The binder covered a surface of helices and connecting loops, where nonpolar side chains lay among acidic ones. The target was a CDI immunity protein domain-containing protein from Gammaproteobacteria, and the sequence shown may represent just one domain of it.

Target sequence: MKIEDLAFIASKSNNMERDITEYCEQYLCTPPECLNQLTLHVAENYHTGKYSYEFSDEVVNLVFGHMTDDFILDHTVGNTLPEPAFSIYLAFDSGEYQRRSDADTVCPIKKYTDPEIALILEEYKGT

Starting binder: MARKGRKVLREAKEQGFTITIEAARLIGRFFDNPEEAEEVAKELAKIVSPEFLELILRIAREQ

Predicted starting complex, target first:
Amino acid sequence: MKIEDLAFIASKSNNMERDITEYCEQYLCTPPECLNQLTLHVAENYHTGKYSYEFSDEVVNLVFGHMTDDFILDHTVGNTLPEPAFSIYLAFDSGEYQRRSDADTVCPIKKYTDPEIALILEEYKGT
Amino acid sequence: MARKGRKVLREAKEQGFTITIEAARLIGRFFDNPEEAEEVAKELAKIVSPEFLELILRIAREQ
């Protein structure tokens, strides 16, 4: 199973615990590391235009739903939400709604999601 | 999680608070289940700083 396959499963499913576990067994990584790899993959492909906002947001929303699950918790340092997965989730979440302080013509995805994704990817460049 | 709960997580991260998984669960319950909010706030007070709890309550009172 490749990371692209995991992203596709996440976009069509409401639970990916089994798929995360299988990925981790295949690549000898922890569940938090899997979520970080998956969300970075999504952010990179969103940034280049390969993935739509809608696809990317669906994936990271499901990932966020798992970040507080027991099977993730057992592998976290200090019992904290995995990074950059959490930051990437928040970046996409910020594009989901229009702010009352913004004009009706403002695109929240362009104003909030895109700059934040670019910053996160710059921070994780070379990893 | 309700929008206010997601706003708390965003602002807490921006302000440099550590967000534990247990705190994230309780924040979700606080905003998703208003009838439980008083009890959940007591549990939050046990595991988040007073400053973090103040942020949660401030966002809860918005509008």

All structures and effects described here were computed, not measured.

The binder's first helix lay against target Phe64, Phe86 and Leu90, with Arg6 and Arg10 forming salt bridges to target Asp93. A loop led into its second helix, where Ile21 met the target's loop around Asn79. Below, target residues are labelled as such, and all others belong to the binder. Each candidate was compared with the baseline, the best design up to that point.

## Candidate 1: R10Y + I21L

The modelled interaction became much weaker with R10Y + I21L. In the first helix, Arg10 had formed a salt bridge with target Asp93 and a hydrogen bond with target Tyr97, whereas tyrosine lay against target Leu90. Leu21 kept the backbone hydrogen bond to target Asn79 and reached target Leu81, but lost target Thr68 and Leu73. Arg6 also lost its salt bridges. Either replacement could have been responsible, and neither was kept.

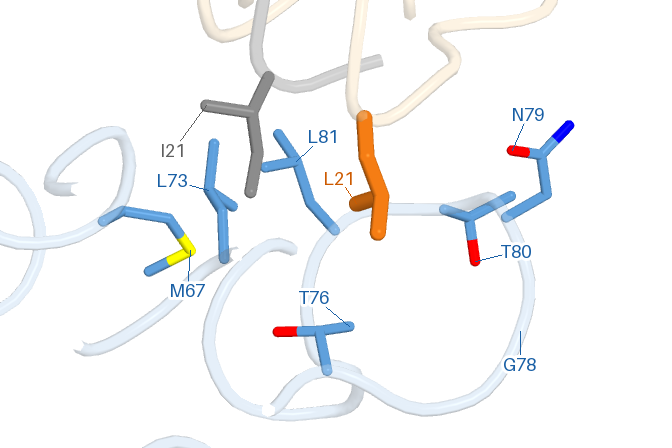
I21L beside target Leu73, Thr76, Asn79 and Leu81, with the old side chain gray, the new one orange and the target's residues blue. Only one of the repeated predictions is pictured each time, with dashes for its possible hydrogen bonds; the description keeps to bonds found in a majority of the models.

## Candidate 2: R3L + L26N

R3L + L26N gave a predicted gain and became the baseline. Near the start of the first helix, Arg3 had rested against target Tyr97, which leucine only grazed. Position 26, in the second helix, had no lasting target contact with either side chain. The contacts did not explain the improvement.

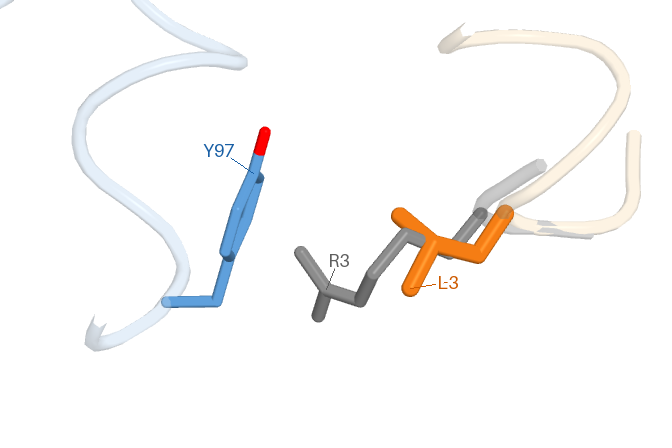
R3L beside target Tyr97.

## Candidate 3: T20I + R25K

By the model, T20I + R25K was far less likely to bind, and no reliable placement on the target emerged. Thr20, in the loop, had only brushed target Asn79 and Thr80. Arg25, in the second helix, had formed a salt bridge with target Asp70 and a hydrogen bond to the backbone of target Thr68. Lysine preserves the charge but may have been unable to bridge both partners, although the loop replacement could equally have been at fault. The baseline stayed.

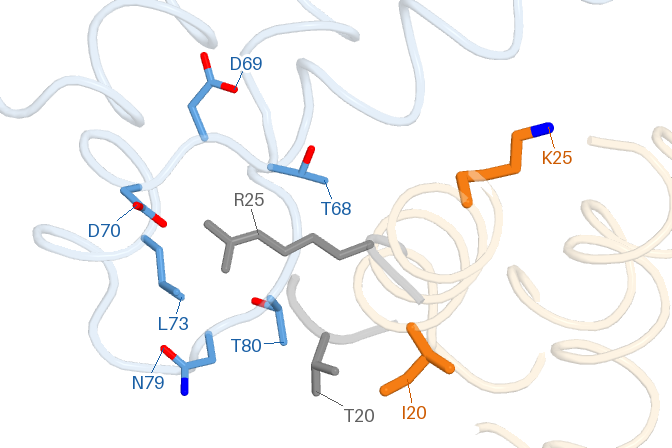
R25K and T20I overlaid on the earlier design's pose, near target Thr68, Asp70, Asn79 and Thr80.

## Candidate 4: R10F + I21A

A large predicted loss followed R10F + I21A, and the pair was dropped. Phe10 lay against target Ser94, without arginine's polar links to target Asp93 and Tyr97. Ala21 retained target Leu73 and Asn79, including the backbone hydrogen bond, but lost target Thr68, Thr76, Thr80 and Leu81. A methyl group probably left this pocket underfilled, though its effect could not be separated from that of Phe10.

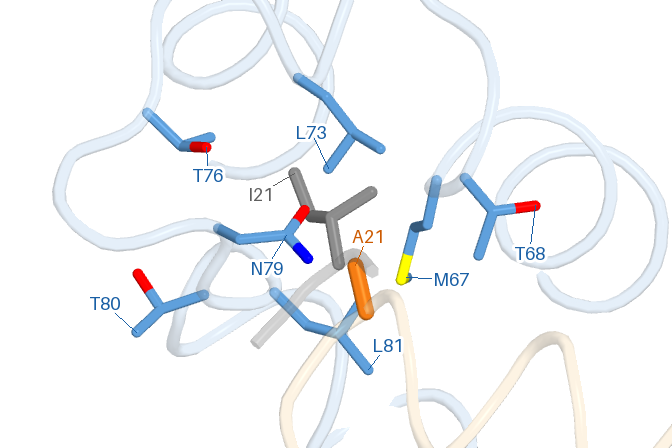
I21A among target Thr68, Leu73, Thr76, Asn79, Thr80 and Leu81.

## Candidate 5: V40T + K42R

V40T + K42R was predicted to be harmless, with no clear benefit, so the baseline stood. Both positions lay in the third helix and made no persistent contact with the target before or after. Such conservative replacements away from the interface presumably had little to disturb.

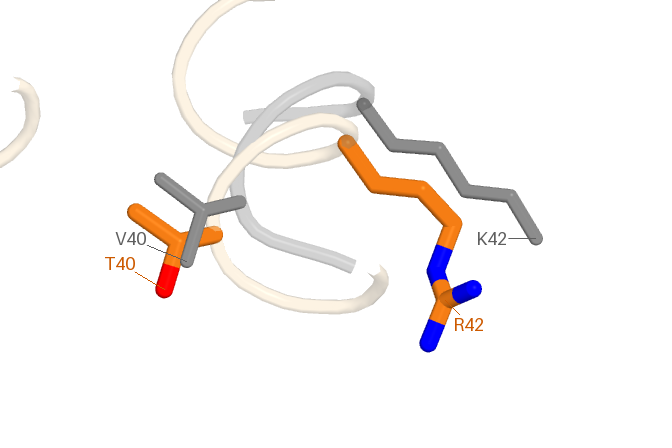
V40T and K42R, with no target residue near enough to be drawn.

## Candidate 6: L3P + I19Q

L3P + I19Q was expected to hurt badly and was set aside. Leu3 had only skimmed target Tyr97, while Ile19, in the loop, had packed against target Phe86. The model could not place the candidate with confidence. Polar glutamine may have suited that aromatic surface poorly, or proline may have disturbed the start of the first helix.

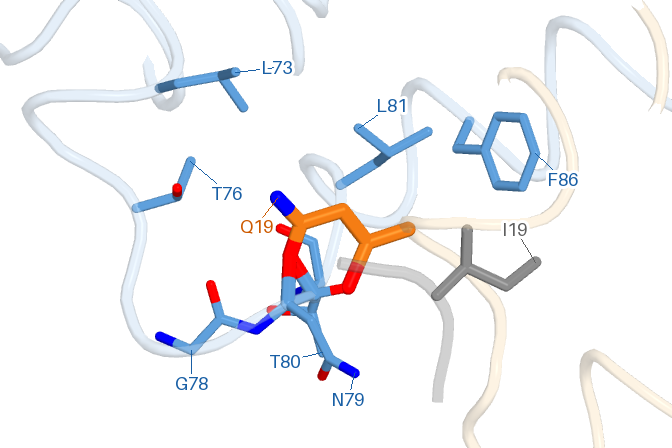
I19Q near target Asn79, Thr80, Leu81 and Phe86.

## Candidate 7: T20L + I21Q

With T20L + I21Q, predicted binding fell sharply and the binder's position became uncertain. The replacements removed Thr20 from the edge of the interface and Ile21 from the pocket lined by target Leu73 and Leu81. Burying an amide is costly without hydrogen-bond partners, which made Gln21 a plausible cause, though Leu20 may have contributed. Neither was carried forward.

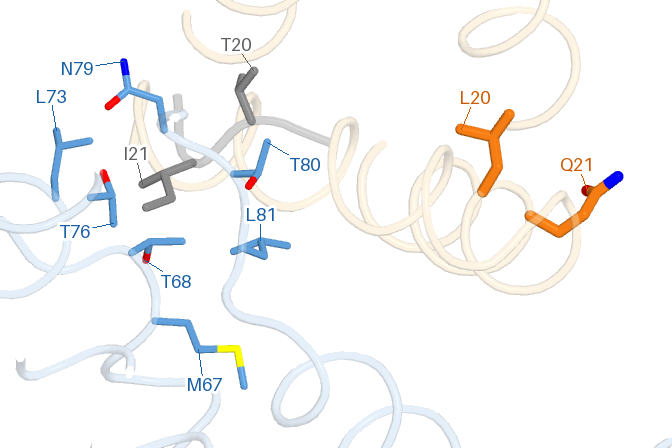
I21Q and T20L laid onto the earlier design's pose, among target Thr68, Leu73, Asn79 and Leu81.

## Candidate 8: L9I + I19L

The exchange of isomers L9I + I19L weakened the modelled interaction and was not retained. Position 9, in the first helix, still met target Phe64 and Phe86, and position 19 still met target Phe86. However, Lys13 lost its packing against target Phe86 and Ser87, and Arg25 lost its hydrogen bond to target Thr68. Moving the branch points of these side chains may have shifted how the binder sat.

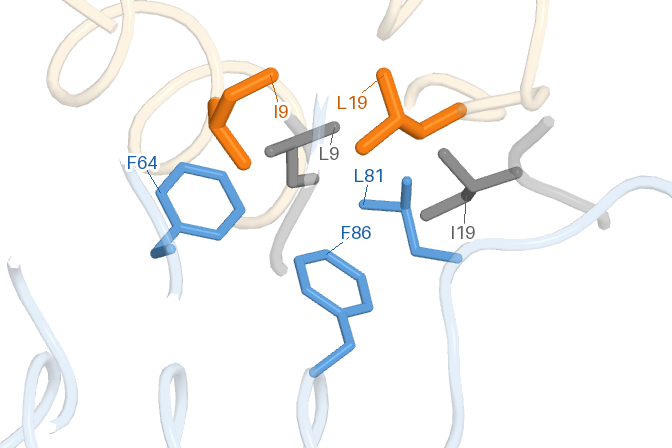
I19L and L9I beside target Phe64, Leu81 and Phe86.

## Candidate 9: E22P

E22P was predicted to be helpful and joined the baseline. Glu22 had made no steady contact, and proline just touched target Asn79. So light a contact seemed insufficient to explain the gain. Proline often suits the first turn of a helix, and here it may have steadied the second helix next to Ile21. Removing a negative charge near an acidic target could also have helped.

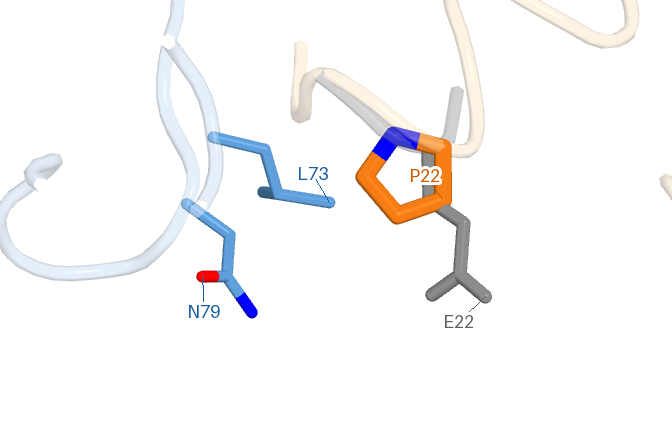
E22P near target Leu73 and Asn79.

## Candidate 10: L9Y + T20S

The model made L9Y + T20S much less likely to bind, leaving the baseline unchanged. Tyr9 met target Phe64 and Phe86 as leucine had. Ser20 still brushed target Asn79 and Thr80, losing only a faint contact with target Gly78. These small differences did not account for the loss, although the larger ring may have fitted poorly.

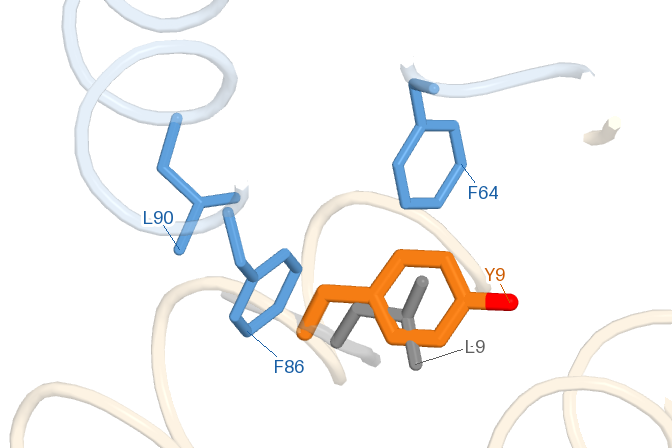
L9Y beside target Phe64, Phe86 and Leu90.

## Candidate 11: I19M + T20A

I19M + T20A brought a large predicted loss and was discarded. Met19 kept isoleucine's contacts with target Leu81 and Phe86 and added a backbone hydrogen bond to target Leu81. Ala20 remained in light contact with target Asn79 and Thr80. The contacts offered no clear explanation. Both original residues branch close to the backbone and may have helped to hold the loop's shape.

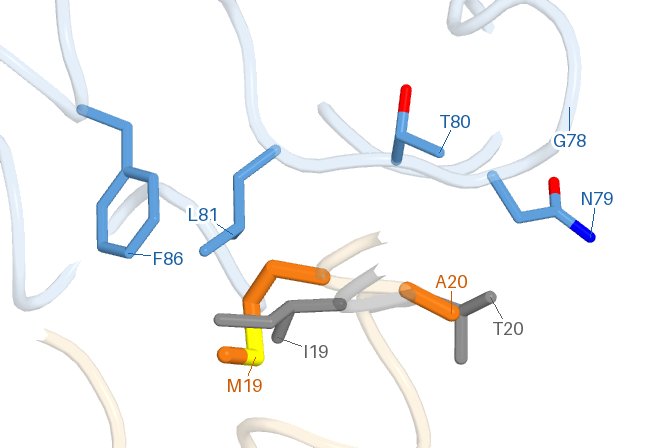
I19M and T20A near target Asn79, Thr80, Leu81 and Phe86.

## Candidate 12: I19T + A24P

I19T + A24P was predicted to be very harmful, with no dependable bound structure, and the baseline remained. Ile19 had packed against target Leu81 and Phe86, and Ala24 against target Leu81. Threonine brought a hydroxyl toward this nonpolar patch, while proline, farther into the second helix than position 22, could have distorted its backbone. Either might have caused the loss.

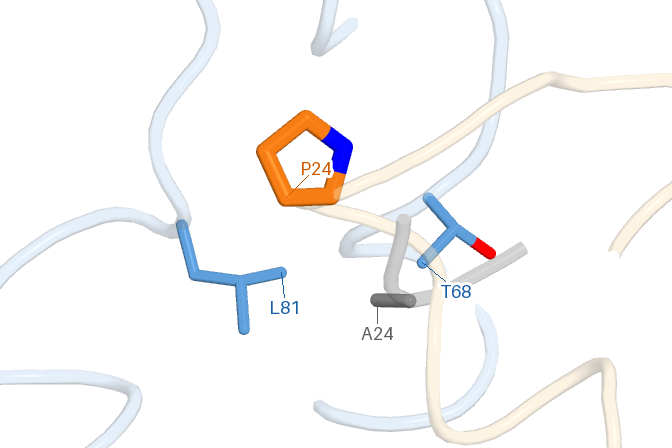
A24P superimposed on the earlier design's pose, near target Thr68 and Leu81.

## Candidate 13: R10A + R29L

The modelled interaction grew stronger with R10A + R29L, which became the baseline. Ala10 gave up arginine's links to target Asp93 and Tyr97 and only grazed target Leu90. Position 29, in the second helix, had no steady target contact before or after. Meanwhile, Leu3 and Lys7 settled against target Tyr97, and Arg6 against target Asp93.

A small residue may have let the first helix sit closer, as the aromatic rings tried at position 10 might not have, though Leu29 could also have contributed. The Arg10 salt bridge was evidently dispensable in this setting.

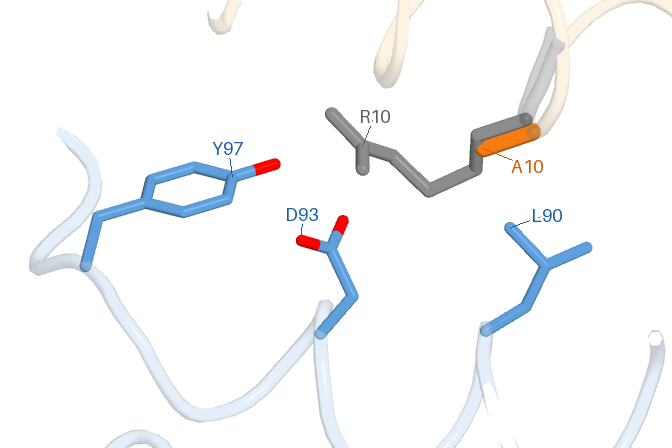
R10A near target Leu90, Asp93 and Tyr97.

## Candidate 14: R6Q + L9Q

R6Q + L9Q was expected to hurt severely and was not adopted. In the first helix, Arg6 had formed salt bridges with target Asp93 and Glu96, and Leu9 had lain against target Phe64 and Phe86. Glutamine offered neither the charge of one nor the nonpolar surface of the other, and the model found no convincing placement.

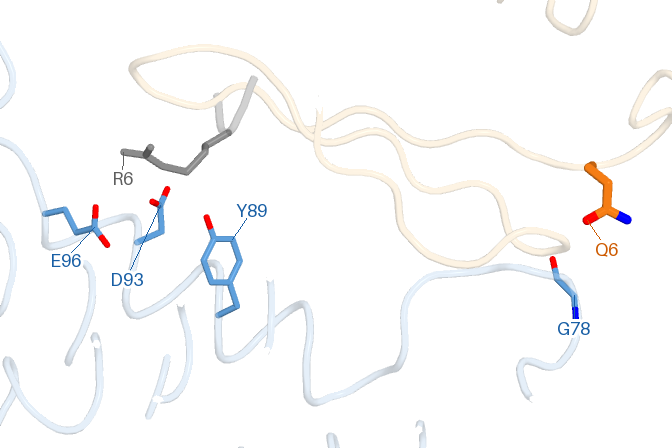
R6Q overlaid on the earlier design's pose, near target Tyr89, Asp93 and Glu96.

## Candidate 15: R6Q

R6Q alone produced a large predicted loss, again without a reliable pose, so Arg6 stayed. Neutral glutamine could not reproduce the salt bridges to target Asp93 and Glu96, which probably anchored this end of the helix once Arg10 was gone. This replacement sufficed to explain the previous result, leaving the effect of L9Q unknown.

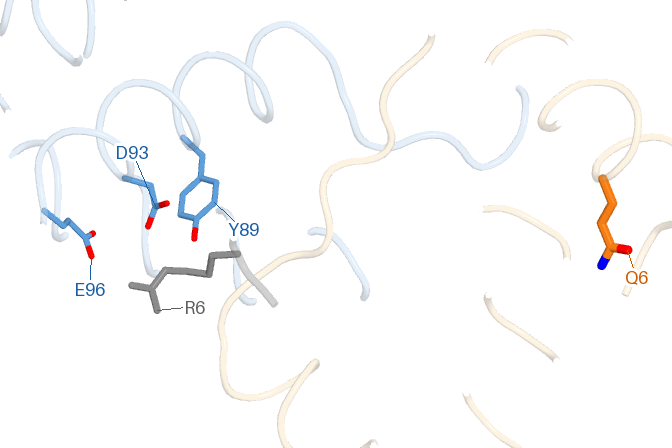
R6Q laid onto the earlier design's pose, beside target Tyr89, Asp93 and Glu96.

## Candidate 16: I21Y

I21Y made the modelled interaction far weaker and was not kept. Tyrosine retained target Leu73 and Asn79, with the backbone hydrogen bond, but lost target Thr68, Thr76, Thr80 and Leu81. Ile19 also lost its packing against target Leu81. Since alanine had lost the same partners at position 21, the pocket appeared to select for shape more than bulk.

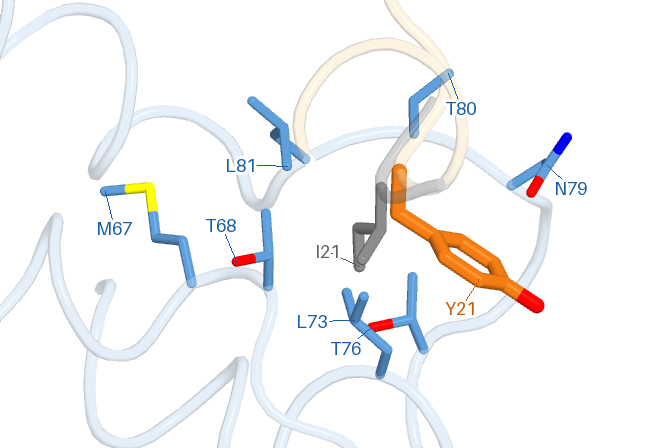
I21Y among target Thr68, Leu73, Thr76, Asn79, Thr80 and Leu81.

## The resulting design

The best design was candidate 13, carrying R3L + R10A + E22P + L26N + R29L. It had a confidently modelled interface and was predicted to bind far better than the starting binder.

Final sequence: MALKGRKVLAEAKEQGFTITIPAARNIGLFFDNPEEAEEVAKELAKIVSPEFLELILRIAREQ

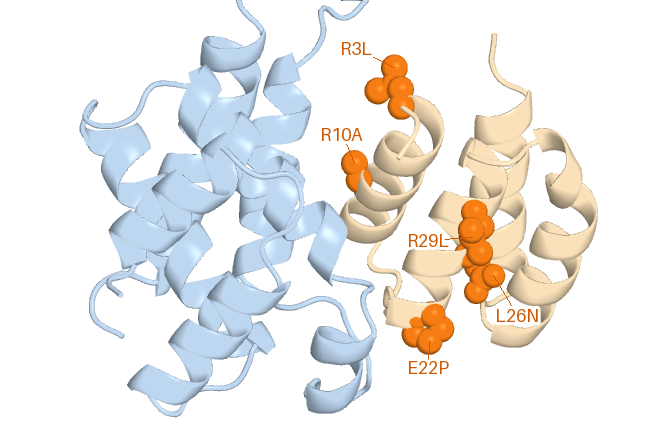
The whole final complex, with the target pale blue, the binder pale orange and the side chains that differ from the start as orange spheres.

The predictions favored keeping Arg6 as a positive partner for target Asp93 and Glu96, and Ile21 as a branched, nonpolar filling for the pocket around target Leu73 and Leu81. Single replacements supported both. They also favored proline at position 22 and, on paired evidence only, alanine over arginine or an aromatic ring at position 10.

The favored interface further placed nonpolar Leu9, Ile19 and Ala24 on the patch formed by target Phe64, Leu81 and Phe86. Lys13 and Arg25 supplied positive charges for target Glu83 and Asp70, although their individual importance was not established.

The predictions argued against neutralizing position 6 or reshaping position 21. They also urged caution at positions 9, 19 and 20, where every candidate bearing a replacement fared worse, even with similar side chains, though always alongside another change.